User: What surface does this helical minibinder cover on CyaY, the iron donor protein from a Rickettsiales bacterium?

Target: MSSNFLDLANKTLNEIVILLSEFDDEKFEIDFIDNNLNIEFDNGKLFIISIHEPTSQLWLSSPISGAHHFHQVLKDDLSSWQSTRNKEINLFNIIKTEIKKEINEP

Starting binder: MTKAQFEAIYQTYMSALDDIEGGEGEDNDEELLEYLSRKIEEPVKEYLPEKYDERRAKIAAARAALAARRQ

Folding the sequences together gives this model.
């Protein structure tokens, strides 16, 4: 059992919450339940980031881009969560981009 | 947990099963497959009973692909 992964995962989710606090929060609510960070918009669209301990990964469900699985590439770098399918997709970047897009949808 | 929340999580599990089937998974894909199968069985029955057959088909496909690769 690796407590290091859980510590890094929780710190990463906290940084995402901080990042999201800088957006207009009138359009979405955030809660953390059962190792899932839920981001729900007023229109019912839902982003979920899950801590998946068996693979030491963070799993994202996005209403825009679907399912993603992220692993940490650099051990002590919270910004290094990279998609297992596409090394150009970074967790912080995709969240920032897609939350911004959902906020701005007419 | 709501049905909508579980449906979103379910999507990530189905994506992981697709990776196992396609050979994109990790060294311990057999153990991961059995973990995923057990982890979602009861929640699918509770929250997404209409997806039960889809879940079974995905698990069967991943298991068959692993068996073929172990020869």
């Amino acid at each position: 059992m690796s407590s290091n992964f859980l510590d890094l995962a929780n710190k990463t989710l906290n940084e995402i919450v901080i990042l999201l606090s800088e957006f207009d929060d009138e359009k979405f609510e955030i809660d953390f339940i059962d190792n899932n960070l839920n981001i729900e918009f007023d229109n019912g669209k839902l982003f979920i980031i899950s801590i998946h301990e068996p693979t030491s990964q963070l799993w994202l469900s996005s209403p825009i881009s679907g399912a993603h699985h992220f692993h940490q590439v650099l051990k002590d770098d919270l910004s290094s969560w990279q998609s297992t399918r596409n090394k150009e997709i970074n967790l912080f970047n995709i969240i920032k981009t897609e939350i911004k897009k959902e906020i701005n949808e007419p | 947990m709501t049905k909508a929340q579980f449906e979103a999580i379910y999507q990530t599990y189905m994506s992981a099963l697709d990776d196992i089937e396609g050979g994109e998974g990790e060294d311990n894909d057999e153990e991961l497959l059995e973990y995923l199968s057990r982890k979602i069985e009861e929640p699918v029955k509770e929250y997404l009973p209409e997806k039960y057959d889809e879940r079974r088909a995905k698990i069967a496909a991943a298991r068959a692909a692993l068996a073929a690769r172990r020869q």

Model: It covers a sheet face and adjoining loops. Binder helix 1 crosses target I48, W59 and S61 toward R85, while helix 2 reaches P54 and T55. All structures and outcomes here come from computed predictions, not measurements. Replacements are made in the template, the best binder so far.

User: Binder loop residue E24 has no steady target contact. If the template acquires E24L, which way would binding move?

Model: Probably nowhere. Leucine finds no lasting partner either, so the template stays.

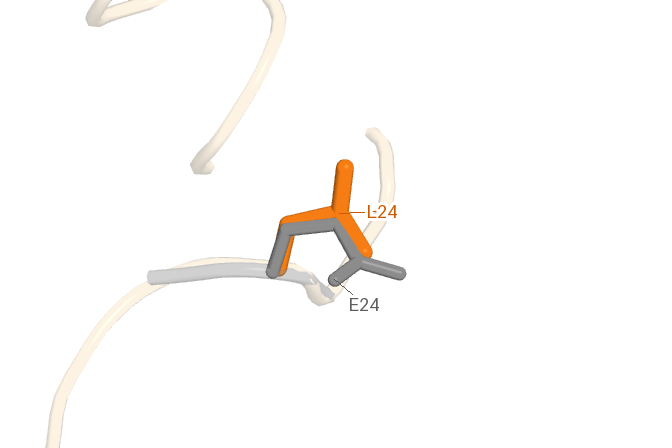
E24L, with no target residue near enough to draw; close-ups show old side chains gray, new ones orange and target residues blue. The close-ups each come from a single predicted structure, whose polar contacts are dashed; a bond that most other predictions lack is treated as absent in the text.

User: In helix 1, D19 forms a salt bridge with target R85. Is the D19Q variant predicted to bind better?

Model: No, predicted worse. Glutamine hydrogen-bonds to target H69 and T84 and rests against R85, which now pairs with binder E24. But binder Q11 loses target S61 and G66, suggesting the longer side chain shifts the helix.

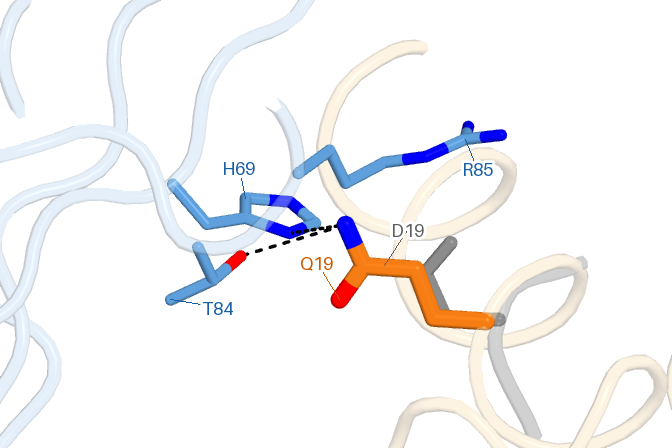
D19Q with target H69, T84 and R85.

User: What's the verdict on S15Y/A16N? In helix 1, S15 hydrogen-bonds to target R85 and A16 lies against W59.

Model: Unfavourable, with much weaker predicted binding. No reliable pose emerges. Larger side chains may crowd this face, though either replacement could be responsible.

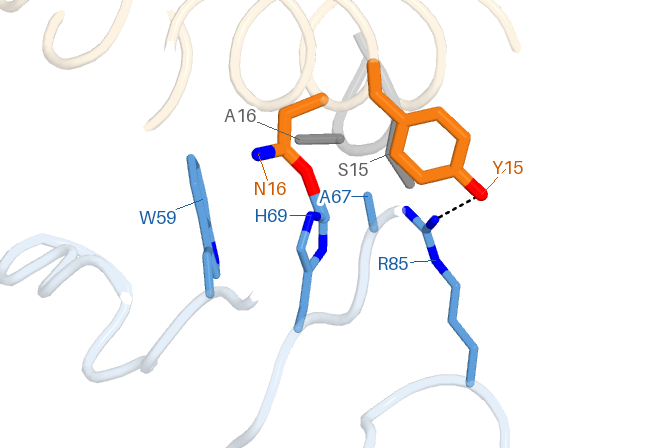
S15Y/A16N with target W59, A67, H69 and R85.

User: L32, in helix 2, rests on target T55. Where would L32A take binding?

Model: Sharply downward, most likely. Alanine only grazes target P54 and T55, and is probably too short to support this edge.

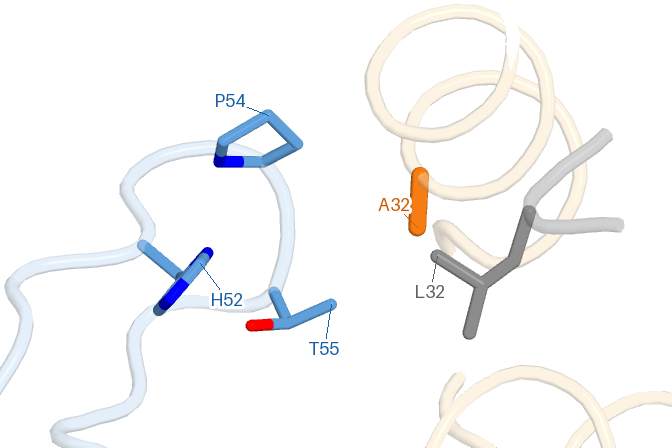
L32A with target H52, P54 and T55.

User: Does L32N, replacing that same leucine beside target T55, make a better binder?

Model: Yes, predicted better, and it becomes the template. Asparagine keeps the T55 contact and hydrogen-bonds to target H52. The binder's loop also engages, with E26 against target T55 and N28 bonding to the P54 backbone. A medium-sized polar side chain seems to suit this polar edge.

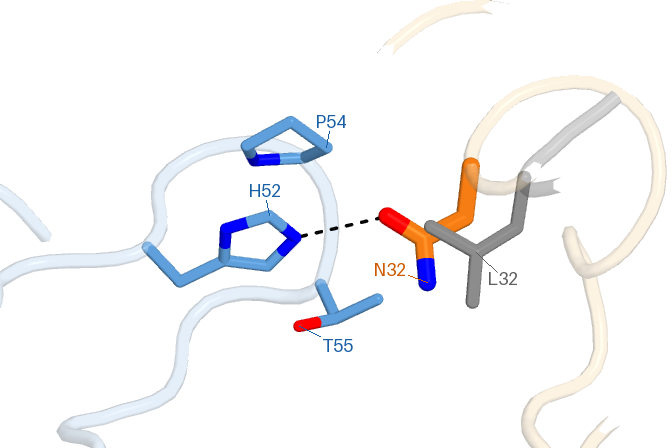
L32N with target H52, P54 and T55.

User: What about A8N/L36I? A8, in helix 1, touches target I48 and bonds through its backbone to S61; L36, in helix 2, contacts H52 and W59.

Model: Favourable: predicted binding improves, and both replacements join the template. N8 keeps alanine's contacts, nestles against target L46, and adds hydrogen bonds to S61 and the L46 backbone. I36 merely brushes its old partners. The added bonds could explain the gain, but neither replacement is isolated.

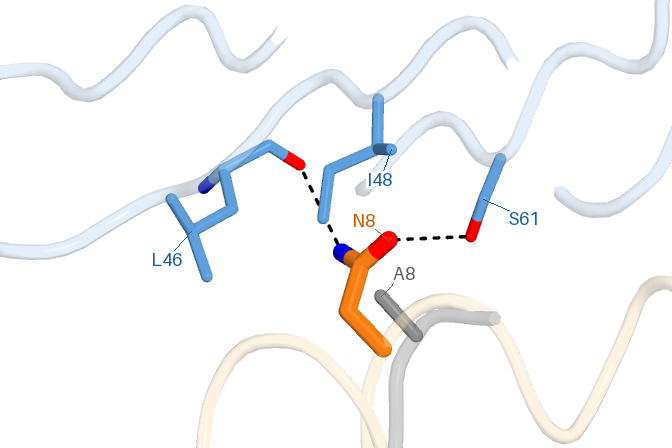
A8N with target L46, I48 and S61.

User: T12, in helix 1, sits against target W59, S61 and A67, with a backbone hydrogen bond to H69. I36 skims H52 and W59. Which way would T12V/I36R move binding?

Model: Steeply downward, most likely, with no dependable pose. Valine removes threonine's hydroxyl, while arginine brings bulk and charge near target W59. Either could be the cause.

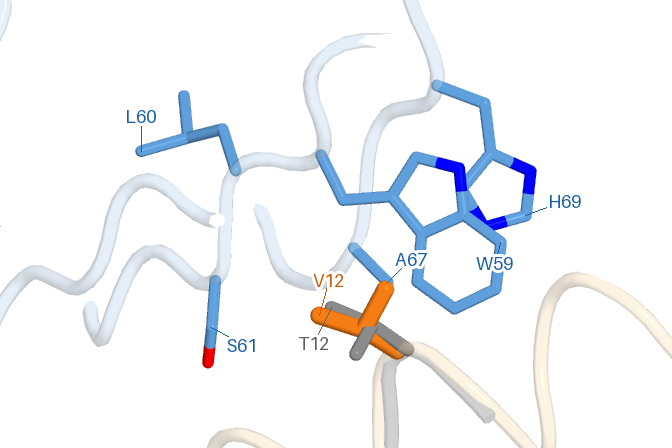
T12V with target W59, L60, S61, A67 and H69.

User: Q11, in helix 1, hydrogen-bonds to target S61 and contacts G66 and A67. Is Q11N an improvement?

Model: No, predicted worse. Asparagine only grazes A67, and binder N8 loses its bond to the target L46 backbone. The shorter amide apparently cannot reach S61.

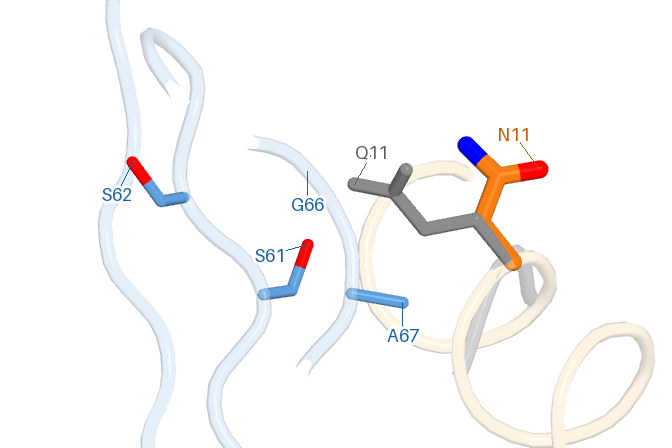
Q11N with target S61, S62, G66 and A67.

User: What's the verdict on T12I/E26L? T12 sits by target W59, S61, A67 and H69; loop residue E26 touches T55 and hydrogen-bonds to Q57.

Model: Strongly unfavourable in the prediction, which settles on no clear pose. Isoleucine may crowd the helix face, and leucine cannot bond to Q57 through its side chain, but their effects cannot be separated.

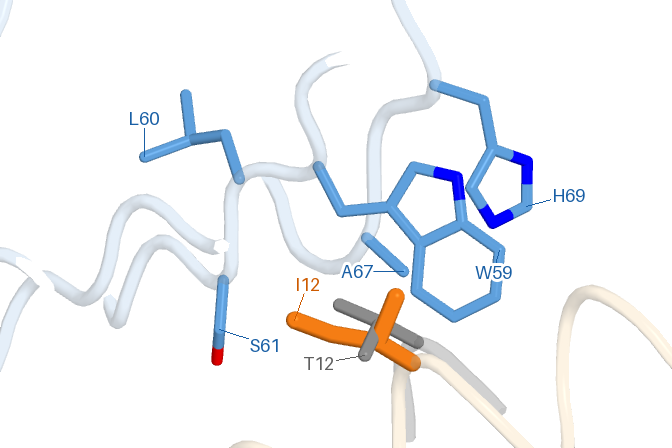
T12I with target W59, L60, S61, A67 and H69.

User: Q5, early in helix 1, leans on target I48. How would binding respond to Q5M?

Model: It probably stays flat, so the template stands. Methionine contacts target I33, N38 and I48, but binder N8 loses its I48 contact and its side-chain hydrogen bonds. Gains and losses may cancel.

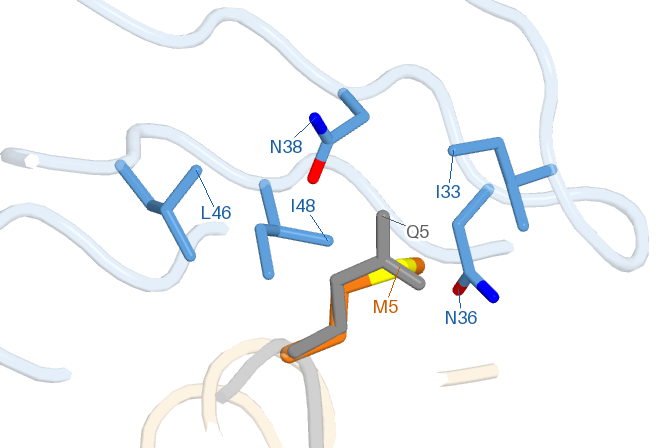
Q5M with target I33, N36, N38, L46 and I48.

User: Q11 bonds to target S61, and loop residue N28 to the P54 backbone. Is Q11Y/N28L the better binder?

Model: No, predicted far worse, without a trustworthy pose. Tyrosine may be too bulky beside target G66, and leucine lacks asparagine's bonding amide. Either or both could matter.

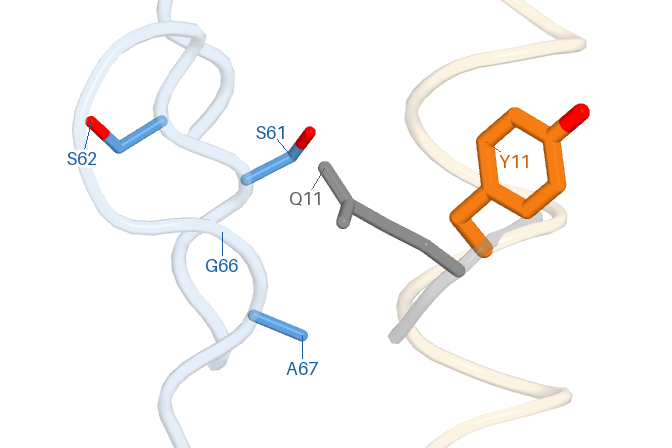
Q11Y with target S61, S62, G66 and A67.

User: And Q11E/E26Q, where Q11 bonds to target S61 and E26 to Q57?

Model: Unfavourable, with weaker binding expected. E11 only brushes target A67, while Q26 keeps T55 but loses Q57. Binder N8 also loses some hold on target L46 and I48. Matching size seems insufficient when charge and hydrogen bonding change, though neither replacement is isolated.

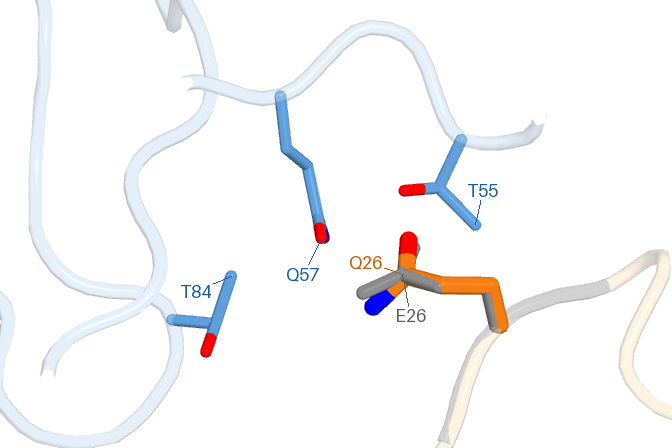
E26Q with target T55, Q57 and T84.

User: A4, in helix 1, grazes target L46, while Q11 contacts S61, G66 and A67. Where would A4F/Q11S send binding?

Model: Far downward, most likely. Phenylalanine settles against L46, but serine hardly reaches S61 or A67, and binder N8 loses its side-chain hydrogen bonds. This fits a need for glutamine's reach, although phenylalanine may contribute.

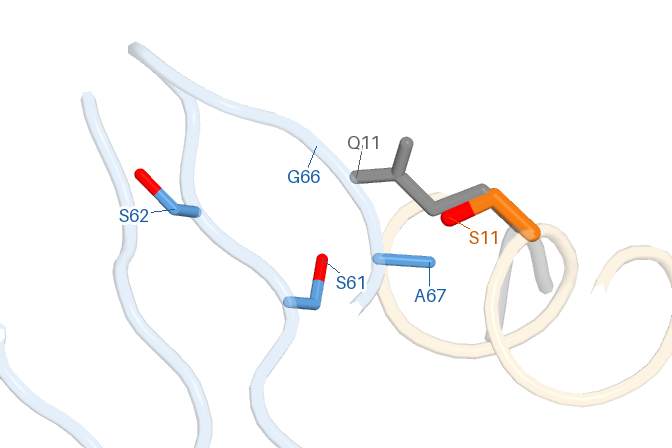
Q11S with target S61, S62, G66 and A67.

User: In helix 1, I9 rests on target I48 and Y13 on W59. Does I9V/Y13L bind better?

Model: No, predicted much worse, and its placement is uncertain. Both side chains shrink, plausibly leaving this hydrophobic patch poorly covered; their individual shares are unknown.

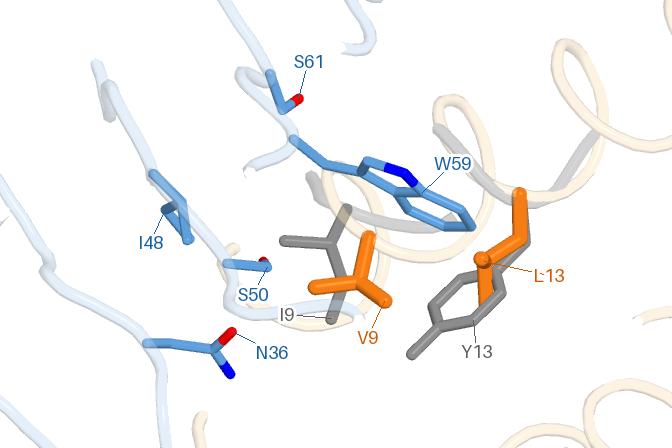
I9V/Y13L laid onto the earlier design's pose, with target N36, I48, S50, W59 and S61.

User: What's the verdict on N8A/S15Q? N8 engages target L46, I48 and S61, and S15 bonds to R85.

Model: Neutral. Predicted binding is about unchanged, and the template stays. Alanine keeps only I48 and the backbone bond to S61, while glutamine lies against target A67, H69 and R85. Either Q15 compensates, or N8's extra bonds matter less than they appear to.

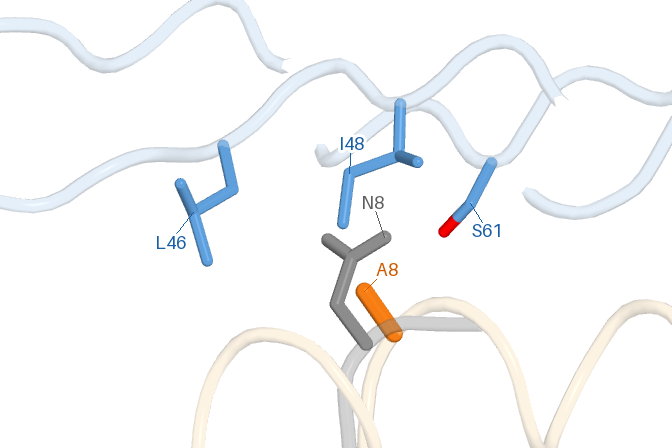
N8A with target L46, I48 and S61.

User: If D19N replaces the aspartate paired with target R85, which way would binding move?

Model: Probably nowhere, leaving the template in place. Asparagine only skims target H69 and R85, so the salt bridge looks dispensable. The setback with D19Q may reflect length more than lost charge.

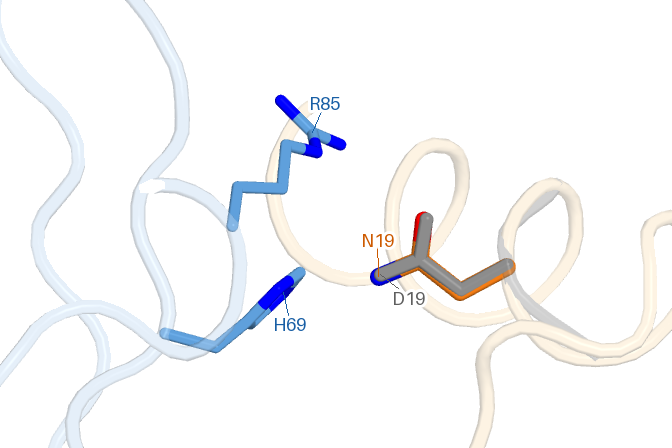
D19N with target H69 and R85.

User: M1, at the binder's tip, lightly touches target D34 and N36. Is M1L better?

Model: No, predicted far worse. Leucine grazes target L46, binder Q5 moves from target I48 to E40, G44 and L46, and binder N8 loses L46. The contacts suggest a shifted helix but don't explain why so peripheral a replacement would cause it.

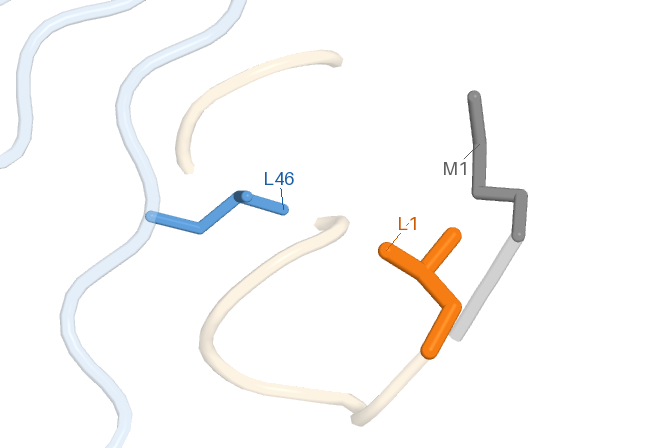
M1L with target L46, the old binder laid onto the new pose.

User: What's the verdict on A16Q, at the alanine facing target W59?

Model: Unfavourable, with far weaker predicted binding and no convincing pose. There is probably little room against the tryptophan ring, which could also explain the S15Y/A16N result.

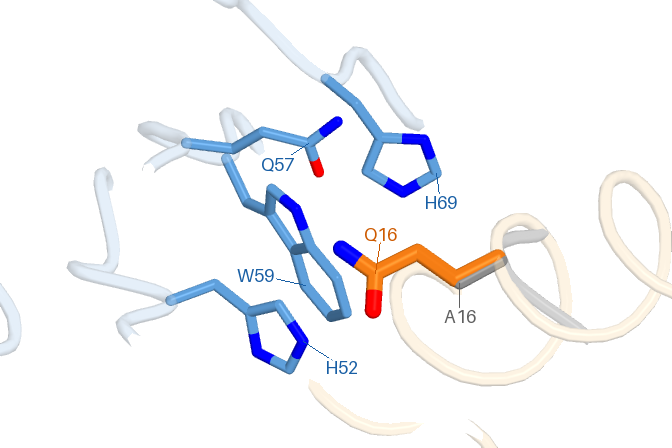
A16Q laid onto the earlier design's pose, with target H52, Q57, W59 and H69.

User: Which design comes out best, and what does this target want?

Model: The A8N/L32N/L36I design, predicted to bind far better than the start, with a confidently modelled interface.

Final binder: MTKAQFENIYQTYMSALDDIEGGEGEDNDEENLEYISRKIEEPVKEYLPEKYDERRAKIAAARAALAARRQ

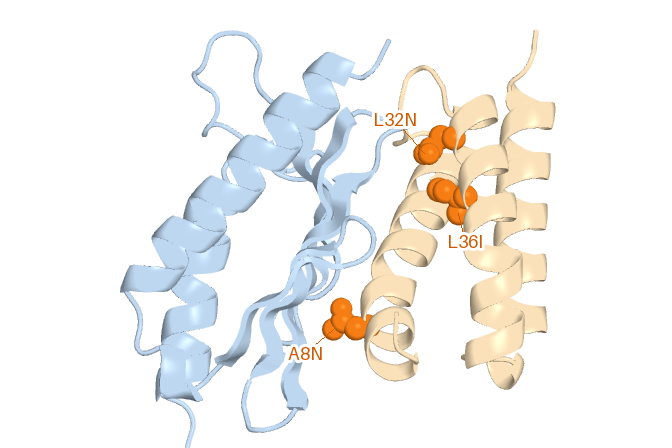
The final complex, target pale blue and binder pale orange, with side chains that differ from the start as orange spheres.

The predictions favour a close fit along binder helix 1: a small A16 against target W59, and glutamine at 11 reaching target S61. Paired replacements suggest, less firmly, keeping T12 and the large hydrophobic surfaces of I9 and Y13 over target I48 and W59. Asparagine at binder 8 adds hydrogen bonds but may be optional.

At the polar edge, they favour binder N32 bonding to target H52, alongside binder E26 and N28 bonding to target Q57 and the P54 backbone. Binder positions 5 and 24 tolerate the hydrophobic replacements tried, and 19 accepts aspartate or asparagine. They disfavour bulk at 16, shorter side chains at 11, alanine at 32, glutamine at 19 and leucine at 1.